# Fitting a nanobody to the loops of a blue copper domain

A patch made of loops, rich in rings and greasy side chains but dotted with charges, poses a chemical problem. A binder has to shield the nonpolar surface from water without crowding it or leaving polar groups stranded. The target here is a blue (type 1) copper domain-containing protein from an unclassified member of the Gemmatimonadota, possibly just one domain of it, and the binder is a 115-residue nanobody. All structures and binding outcomes below are computed rather than measured.

Target sequence: MPLHLKRFAPWFHGAGRTSVPPAAVAGVAADVRMAIYKFGTDSVTIAAGQAVRWINDDPVEHTVTFDGTEGGSPVLPHNGTFIHRFDKPGRYTYHCTPHPFMKGVVIVK

Starting nanobody: QVQLQESGGGLVQAGGSLRLSCAASGSVSDDTIVTWYRQAPGKQREWVATMLSDGESYYASSVEGRFTLSRDNAKNTVYLQMNSLKPEDTAVYYCNLVQDKKYYWGQGTQVTVSS

Here is the predicted structure of the unmutated complex.
Amino acid sequence: MPLHLKRFAPWFHGAGRTSVPPAAVAGVAADVRMAIYKFGTDSVTIAAGQAVRWINDDPVEHTVTFDGTEGGSPVLPHNGTFIHRFDKPGRYTYHCTPHPFMKGVVIVK
Amino acid sequence: QVQLQESGGGLVQAGGSLRLSCAASGSVSDDTIVTWYRQAPGKQREWVATMLSDGESYYASSVEGRFTLSRDNAKNTVYLQMNSLKPEDTAVYYCNLVQDKKYYWGQGTQVTVSS
């Protein structure tokens, strides 16, 4: 059942969305929050064809910068988000460019 | 409630040394993350070094081998020892402290390295 017609489904009304969540993105299987100079879930496992959403909860800027050829996010300000879909199984490591000690991995099965 | 005071900045000749202090007061715990940033005129703020709560330290490549973090828990103070200073190190240095998921900032201390 599509939720987008009125921006809300009735049973999603209000609560955990403090009004309105960011628009639901089909295929997002995991959220990774960047907080306190860390990727909050530094290892996530998803299925091929699924996406990960990163959310910057820190007041400082962060990026999601893949170590391979996948590219990465722009600079993400506070509350900035980045969504990336992974179509092939594999191990995808990444870091934050401004803070290169921040590291994570997406495992795609 | 934590208050931060940076100190130790000043004017120094190239090749010299300074030690910056980030002193924390108020309700300070042992479980803190301390980060130094710097900002030169007309440039974006850049990360310099971070000491994580477990004591592990990381440095920007431009300062690694020259700058060293240390901590004095009795004084709730983190030090940035800056050796072999270069004119490129001239900036206002800011201390950031994270405790209980809250961020605290100092007002900055000026470091000027003359050639």

Residues are numbered sequentially along each chain, not by an antibody scheme. Both proteins have a Tyr37, and in the starting model the binder's packs against the target's and hydrogen-bonds to it and to target His99. Binder Asn96 also hydrogen-bonds to the target tyrosine.

Binder Trp47 covers target His99, Pro100 and Phe101, with Thr50 and Tyr58 of CDR2 joining it on Phe101. From CDR3, Val98, Lys101 and Tyr103 contact target Ile36, Tyr37, Asp58 and Pro59 between them, while framework Trp105 rests on target Val60.

Each round changes the binder and compares the result with the running best, initially the starting design.

## Round 1: Asp31Leu

Is the Asp31Leu variant likely to gain or lose affinity for the target? It is likely to lose affinity. Asp31, in CDR1, has no steady target contact, and with leucine there the complex cannot be modelled with confidence. Contacts do not explain the loss, though trading a charge for a greasy group might disturb the loop.

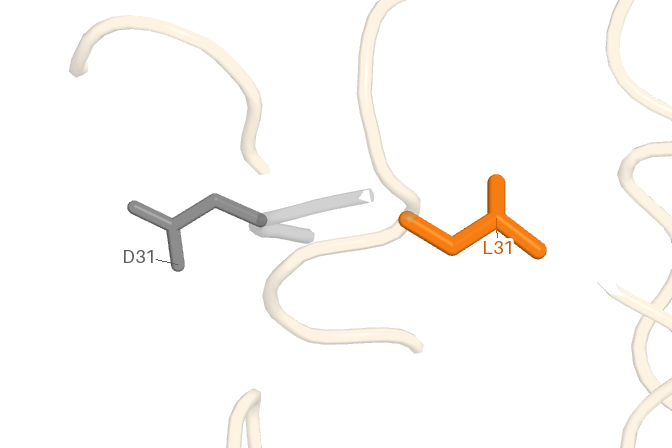
Asp31Leu laid onto the earlier pose, with the old side chain gray and the new one orange; target residues, blue in the close-ups, are too distant to appear here. Each close-up shows one of several predicted models, with close polar atoms joined by dashes; the discussion ignores those that don't recur across predictions.

## Round 2: Val98Ile

Is there any binding benefit from Val98Ile? None; it is a predicted liability. Val98 in CDR3 packs against target Ile36 and Tyr37, whereas the isoleucine variant finds no reliable pose. Isoleucine adds just one carbon, which suggests that space here is tight.

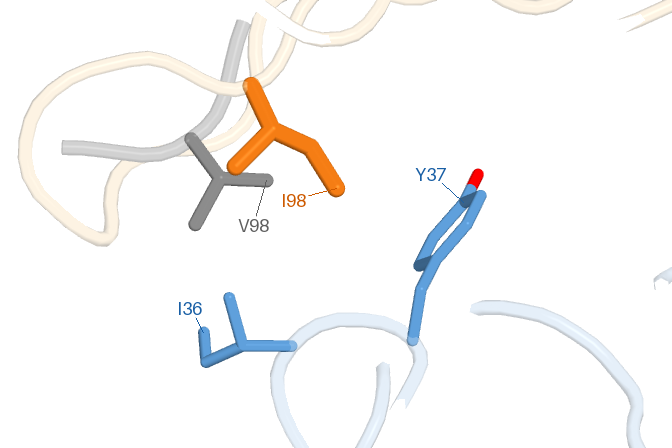
Val98Ile with target Ile36 and Tyr37.

## Round 3: Leu52Asn

Does Leu52Asn compromise recognition of the target? Yes, recognition is predicted to suffer. Leu52 in CDR2 makes no lasting contact, yet replacing it with a polar amide leaves the binder's placement uncertain. No lost contact at this position accounts for that.

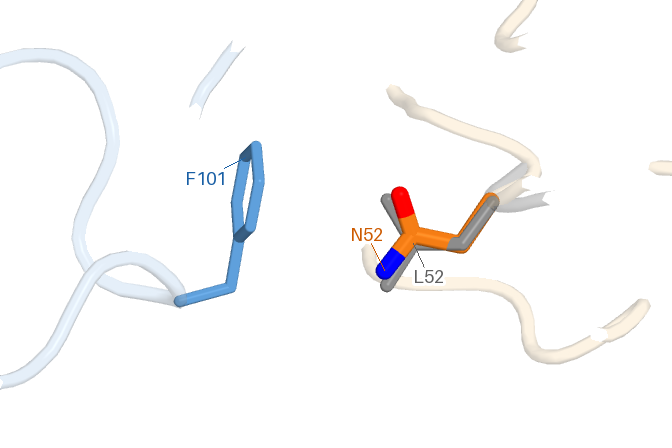
Leu52Asn laid onto the earlier pose, with target Phe101.

## Round 4: Leu52Ile

Consider Leu52Ile: does it raise, lower or preserve binding? It lowers predicted binding. Neither isomer touches the target steadily, but contacts move elsewhere. Binder Ile33 gains target Tyr37, binder Arg45 forms a salt bridge with target Glu61, and binder Trp47 picks up target Pro98.

Meanwhile, the two Tyr37 rings stop packing together and Trp47 loses target Phe101. Those aromatic contacts may be worth more than their replacements.

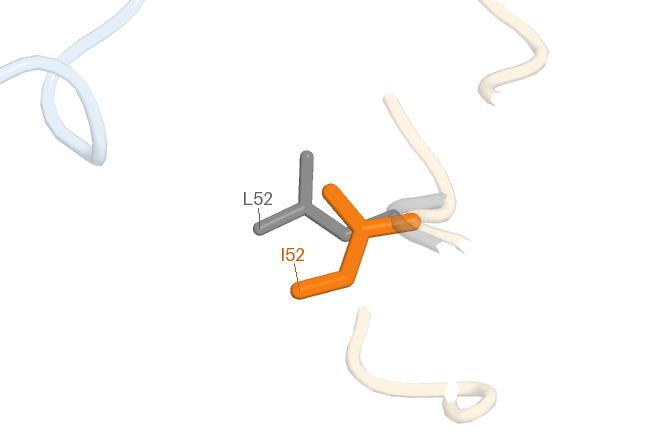
Leu52Ile with the old binder laid onto the new pose and no target residue near enough to draw.

## Round 5: Thr35Ile

Is Thr35Ile likely to strengthen or weaken binding? It is predicted to weaken it greatly. Thr35 in CDR1 only grazes target Tyr37, and the isoleucine variant yields no trustworthy pose. A larger side chain without the hydroxyl may sit poorly beside the target's ring, so light contact need not mean spare room.

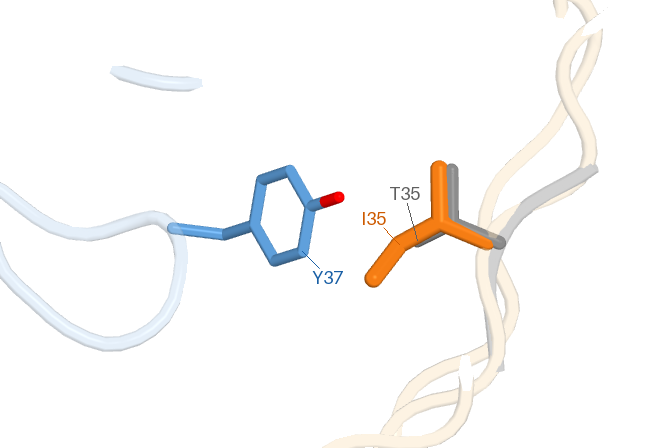
Thr35Ile laid onto the earlier pose, with target Tyr37.

## Round 6: Leu52Phe

Does Leu52Phe bring any binding benefit? Yes, a predicted benefit. Where leucine had no steady partner, phenylalanine packs against target Lys38 and Phe101. Its broad ring probably spans a gap that the aliphatic side chains could not, meeting both an aromatic neighbour and the lysine's hydrocarbon stem. This variant becomes the running best.

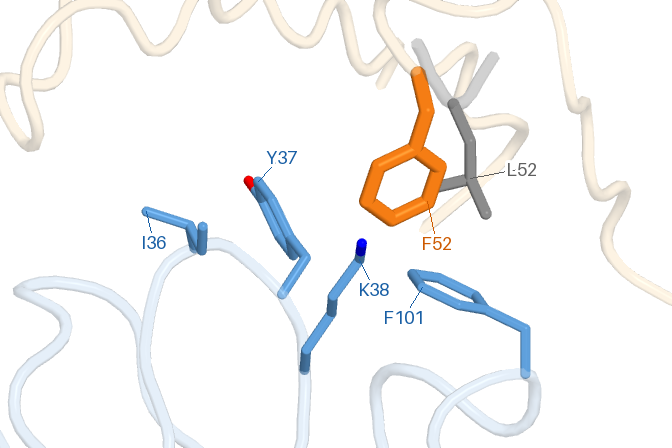
Leu52Phe with target Ile36, Tyr37, Lys38 and Phe101.

## Round 7: Ile33Met/Phe52Tyr

Does Ile33Met/Phe52Tyr compromise recognition? Yes, and severely, according to the prediction. In CDR1, Ile33 packs on target Ile36, and methionine extends that contact to target Tyr37. Tyr52 keeps the phenylalanine's contacts with target Lys38 and Phe101 and adds a hydrogen bond to the backbone of target Tyr37.

These apparent gains do not explain the loss. Methionine's flexibility or the cost of burying a hydroxyl could contribute, but neither change is tested alone.

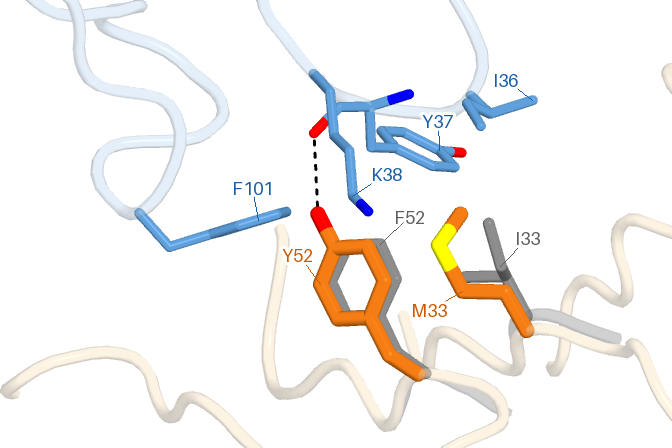
Ile33Met/Phe52Tyr with target Ile36, Tyr37, Lys38 and Phe101.

## Round 8: Thr35Lys/Tyr58Val

Take Thr35Lys/Tyr58Val: is binding raised, lowered or preserved? Predicted binding drops sharply. In the running best, Thr35 packs on target Tyr37 and Tyr58 on target Phe101, but the variant has no dependable pose. One change puts a long, charged chain beside an aromatic ring and the other removes a ring from the interface. Either could be responsible.

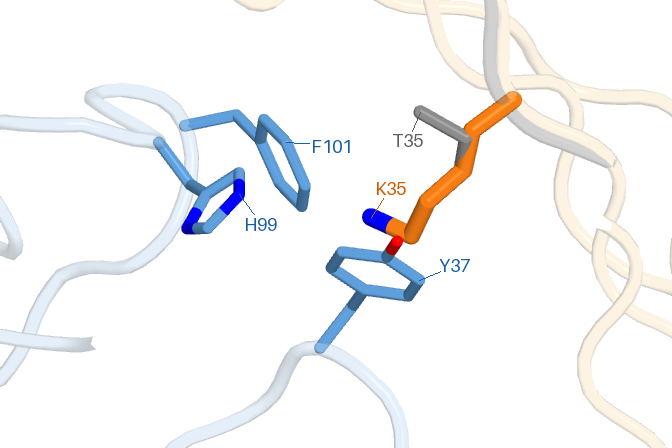
Thr35Lys laid onto the earlier pose, with target Tyr37, His99 and Phe101.

## Round 9: Thr35Ile/Tyr58Val

Should Thr35Ile/Tyr58Val gain or lose affinity? It is expected to lose affinity. Ile35 still meets target Tyr37, and Val58 still meets target Phe101. Elsewhere, however, binder Trp47 loses target His99, Phe52 loses target Lys38, and Trp105 loses target Val60, so the fit seems to loosen across the site.

The loss is milder than in round 8, suggesting that lysine is harder to accommodate at position 35 than isoleucine.

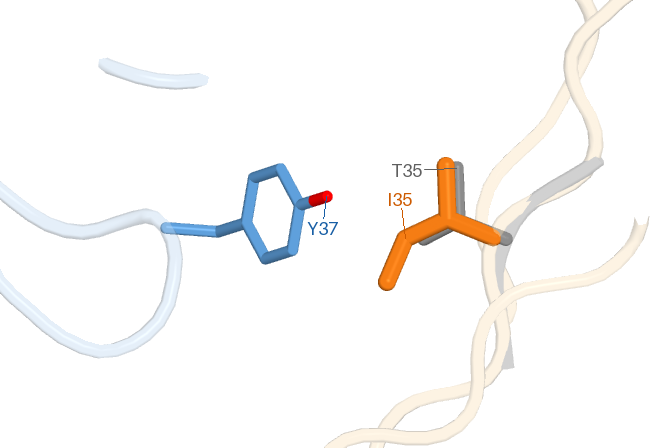
Thr35Ile with target Tyr37, the old binder laid onto the new pose.

## Round 10: Val98Leu

Is anything gained in binding from Val98Leu? No, it is a large predicted liability. In the running best, Val98 packs on target Tyr37, and leucine reaches target Ile36 as well. The wider contact does not itself explain the drop. Taken with Val98Ile, the result suggests that valine's compact shape matters more than added hydrophobic surface.

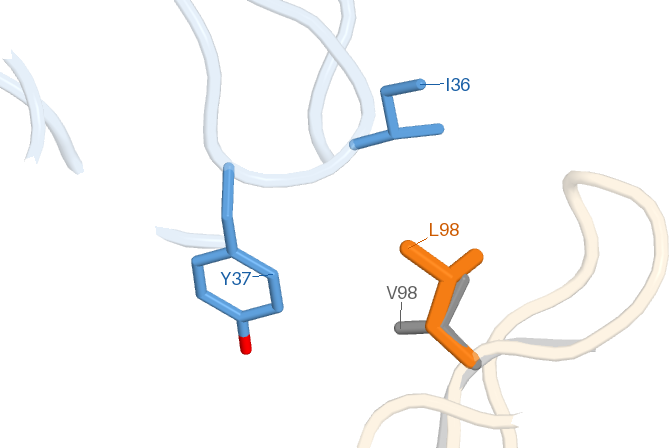
Val98Leu with target Ile36 and Tyr37, the old binder laid onto the new pose.

## Round 11: Phe52Leu/Ser57Thr

Does Phe52Leu/Ser57Thr impair recognition? Yes, modelled recognition is weaker. Leucine gives up the ring's packing on target Lys38 and only brushes target Phe101. Position 57, also in CDR2, has no steady contact as serine or threonine. Losing the ring is the likelier cause, given round 6, although Ser57Thr is not tested separately.

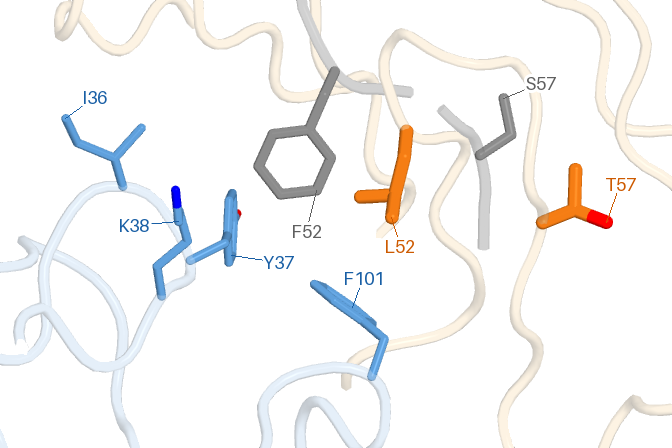
Phe52Leu/Ser57Thr with target Ile36, Tyr37, Lys38 and Phe101.

## Round 12: Tyr103Leu

What does Tyr103Leu do to binding? It lowers it in the model. Tyr103 in CDR3 lies across target Tyr37, Asp58, Pro59 and Val60 and hydrogen-bonds to Asp58. Leucine retains only Pro59 and Val60.

The pose shifts, and although Phe52 gains contact with target Tyr37, binder Thr35 and Tyr37 lose their packing on it, and the hydrogen bond between the tyrosines goes too. A broad ring at 103 may help hold the rest of the interface in register.

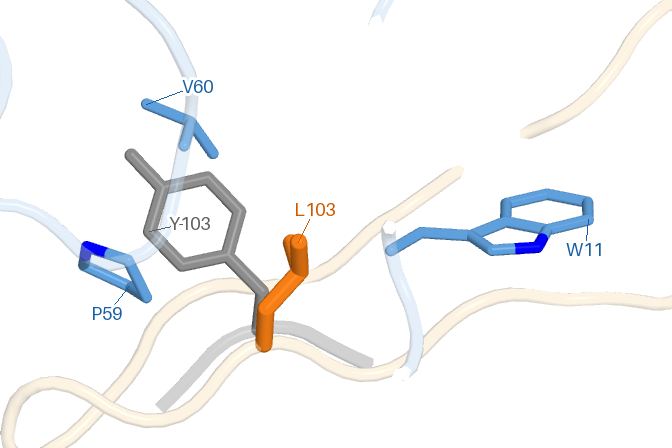
Tyr103Leu with target Trp11, Pro59 and Val60, the old binder laid onto the new pose.

## Round 13: Thr50Met

Is affinity likely to rise or fall with Thr50Met? It is likely to fall a long way. Thr50 packs against target Phe101, and with methionine no convincing pose emerges. Binder Trp47, Phe52 and Tyr58 already surround that ring, so a longer side chain may have nowhere to go.

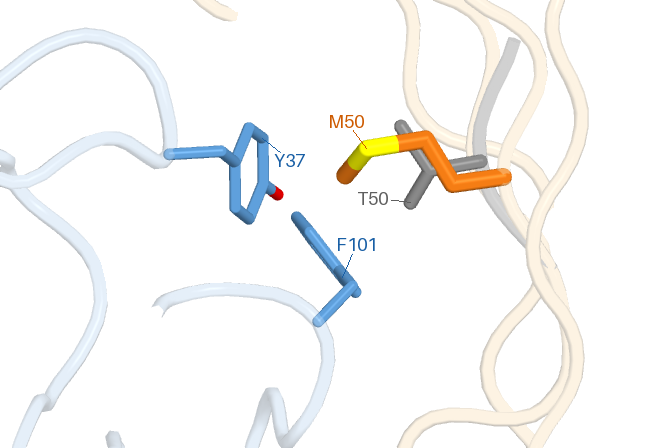
Thr50Met with target Tyr37 and Phe101.

## Round 14: Ser29Thr/Lys101Arg

Does binding benefit from Ser29Thr/Lys101Arg? Yes, a benefit is predicted. Position 29 in CDR1 has no steady target contact before or after. In CDR3, Lys101 packs on target Ile36, while arginine keeps the positive charge but only skims target Ala35 and Ile36.

The pose shifts, but these contacts offer no clear reason for the gain, and neither change can be credited alone. Both are carried into the running best.

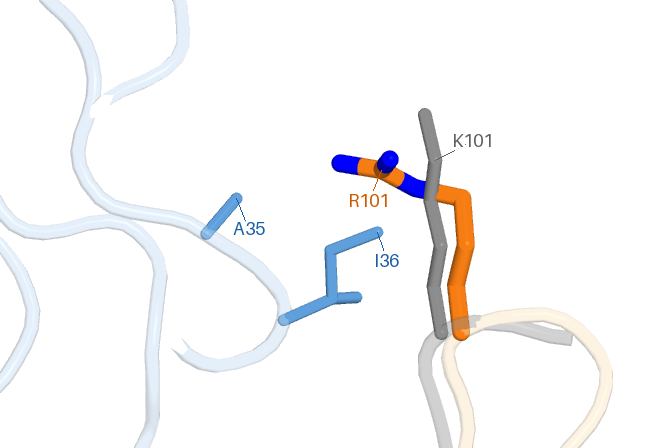
Lys101Arg with target Ala35 and Ile36, the old binder laid onto the new pose.

## Round 15: Thr35His

Is recognition compromised by Thr35His? Yes, the predicted damage is large. Thr35 packs against target Tyr37, and the histidine variant cannot be placed confidently. Histidine can hydrogen-bond, as threonine can, but is much bulkier. With the isoleucine and lysine variants also faring poorly, size is a plausible common cause.

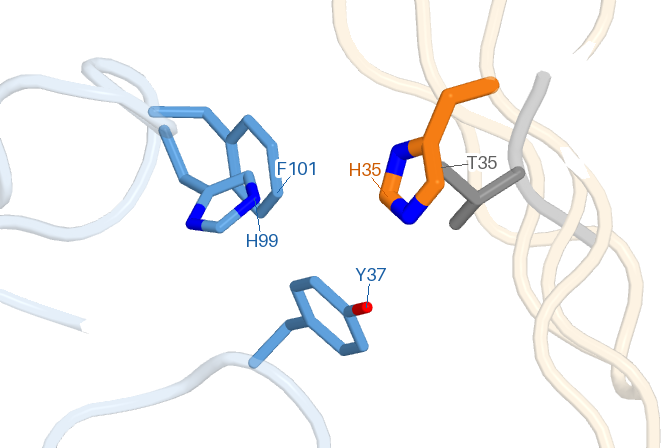
Thr35His with target Tyr37, His99 and Phe101.

## Round 16: Tyr103Trp

Consider Tyr103Trp: does binding rise, fall or hold? It rises in the prediction. In the running best, Tyr103 hydrogen-bonds to target Asp58 and the backbone of target Ile36, and packs on Asp58 and Pro59. Tryptophan gives up those hydrogen bonds but spreads over target Ile36, Tyr37, Asp58, Pro59 and Val60. The pose shifts, and binder Ile33 moves from target Ile36 to target Tyr37.

Since leucine loses ground here and tryptophan gains it, broad aromatic coverage of both target loops appears to count for more than the hydroxyl. Trp103 joins the running best.

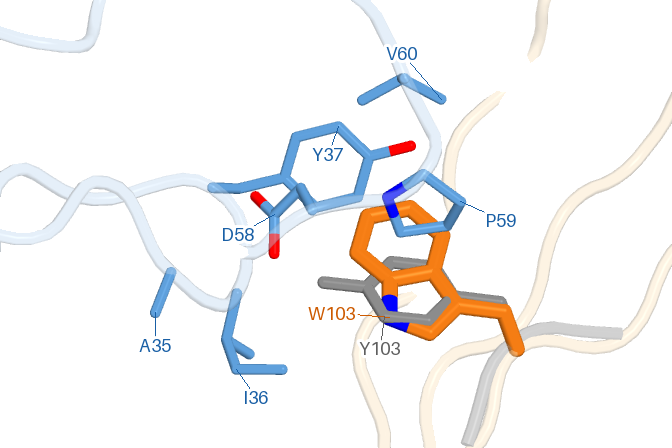
Tyr103Trp with target Ala35, Ile36, Tyr37, Asp58, Pro59 and Val60.

## Round 17: Thr32Asp

Is the Thr32Asp variant likely to gain or lose affinity? Likely neither; predicted affinity stays about the same. This CDR1 position has no steady target contact with either residue, so the new charge probably remains in water. The running best keeps Thr32.

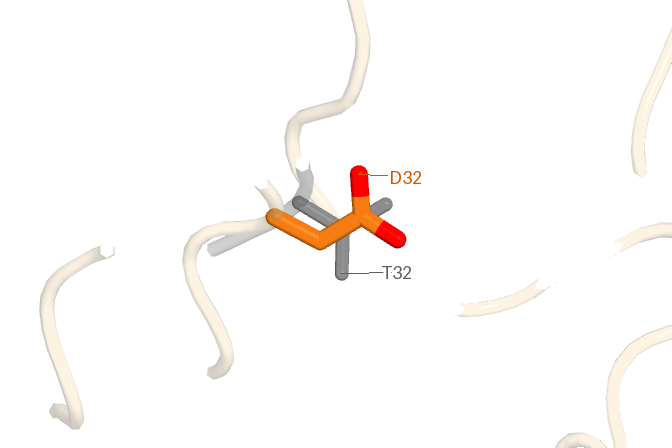
Thr32Asp with the old binder laid onto the new pose and no target residue close enough to show.

## The overall best design

The best design comes from round 16 and carries Ser29Thr/Leu52Phe/Lys101Arg/Tyr103Trp. It is predicted to bind far better than the start, and its interface is modelled with confidence.

Final nanobody: QVQLQESGGGLVQAGGSLRLSCAASGSVTDDTIVTWYRQAPGKQREWVATMFSDGESYYASSVEGRFTLSRDNAKNTVYLQMNSLKPEDTAVYYCNLVQDRKWYWGQGTQVTVSS

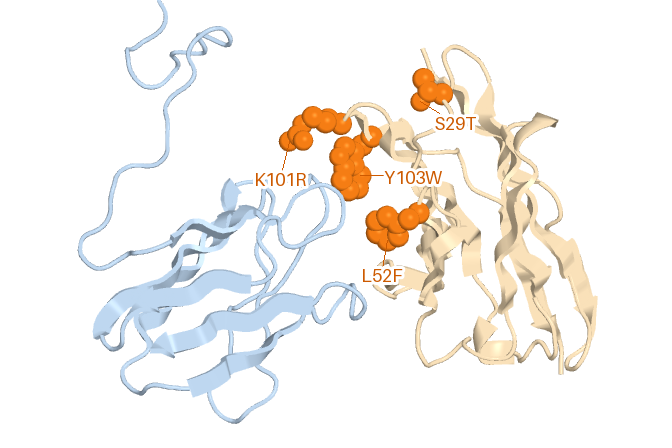
The whole final complex, with the target pale blue, the binder pale orange and the side chains that differ from the start as orange spheres.

## What this target wants from a binder

The predictions favor broad aromatic side chains where there is surface to cover. Phenylalanine at binder position 52 meets target Tyr37, Lys38 and Phe101 in the final model, and tryptophan at 103 bridges target Ile36 and Tyr37 to Asp58, Pro59 and Val60. The aliphatic alternatives tried at both positions do worse.

Close to the target's rings, the predictions favor compact side chains: Thr35 against target Tyr37, Thr50 against target Phe101, and Val98 beside target Ile36 and Tyr37. Every variant that enlarges one of them loses predicted binding.

The rest of the modelled interface comes from binder Tyr37 and Asn96, which hydrogen-bond to target Tyr37, and from the packing of Ile33, Trp47, Tyr58 and Trp105. None of these is changed alone, so their individual worth is untested. Thr29 and Arg101 are supported only as a pair.

The predictions argue against bulk at binder positions 35, 50 and 98, against giving up the rings at 52 and 103, and against leucine in place of Asp31. They also warn against trusting an added hydrogen bond or salt bridge without checking the fit as a whole.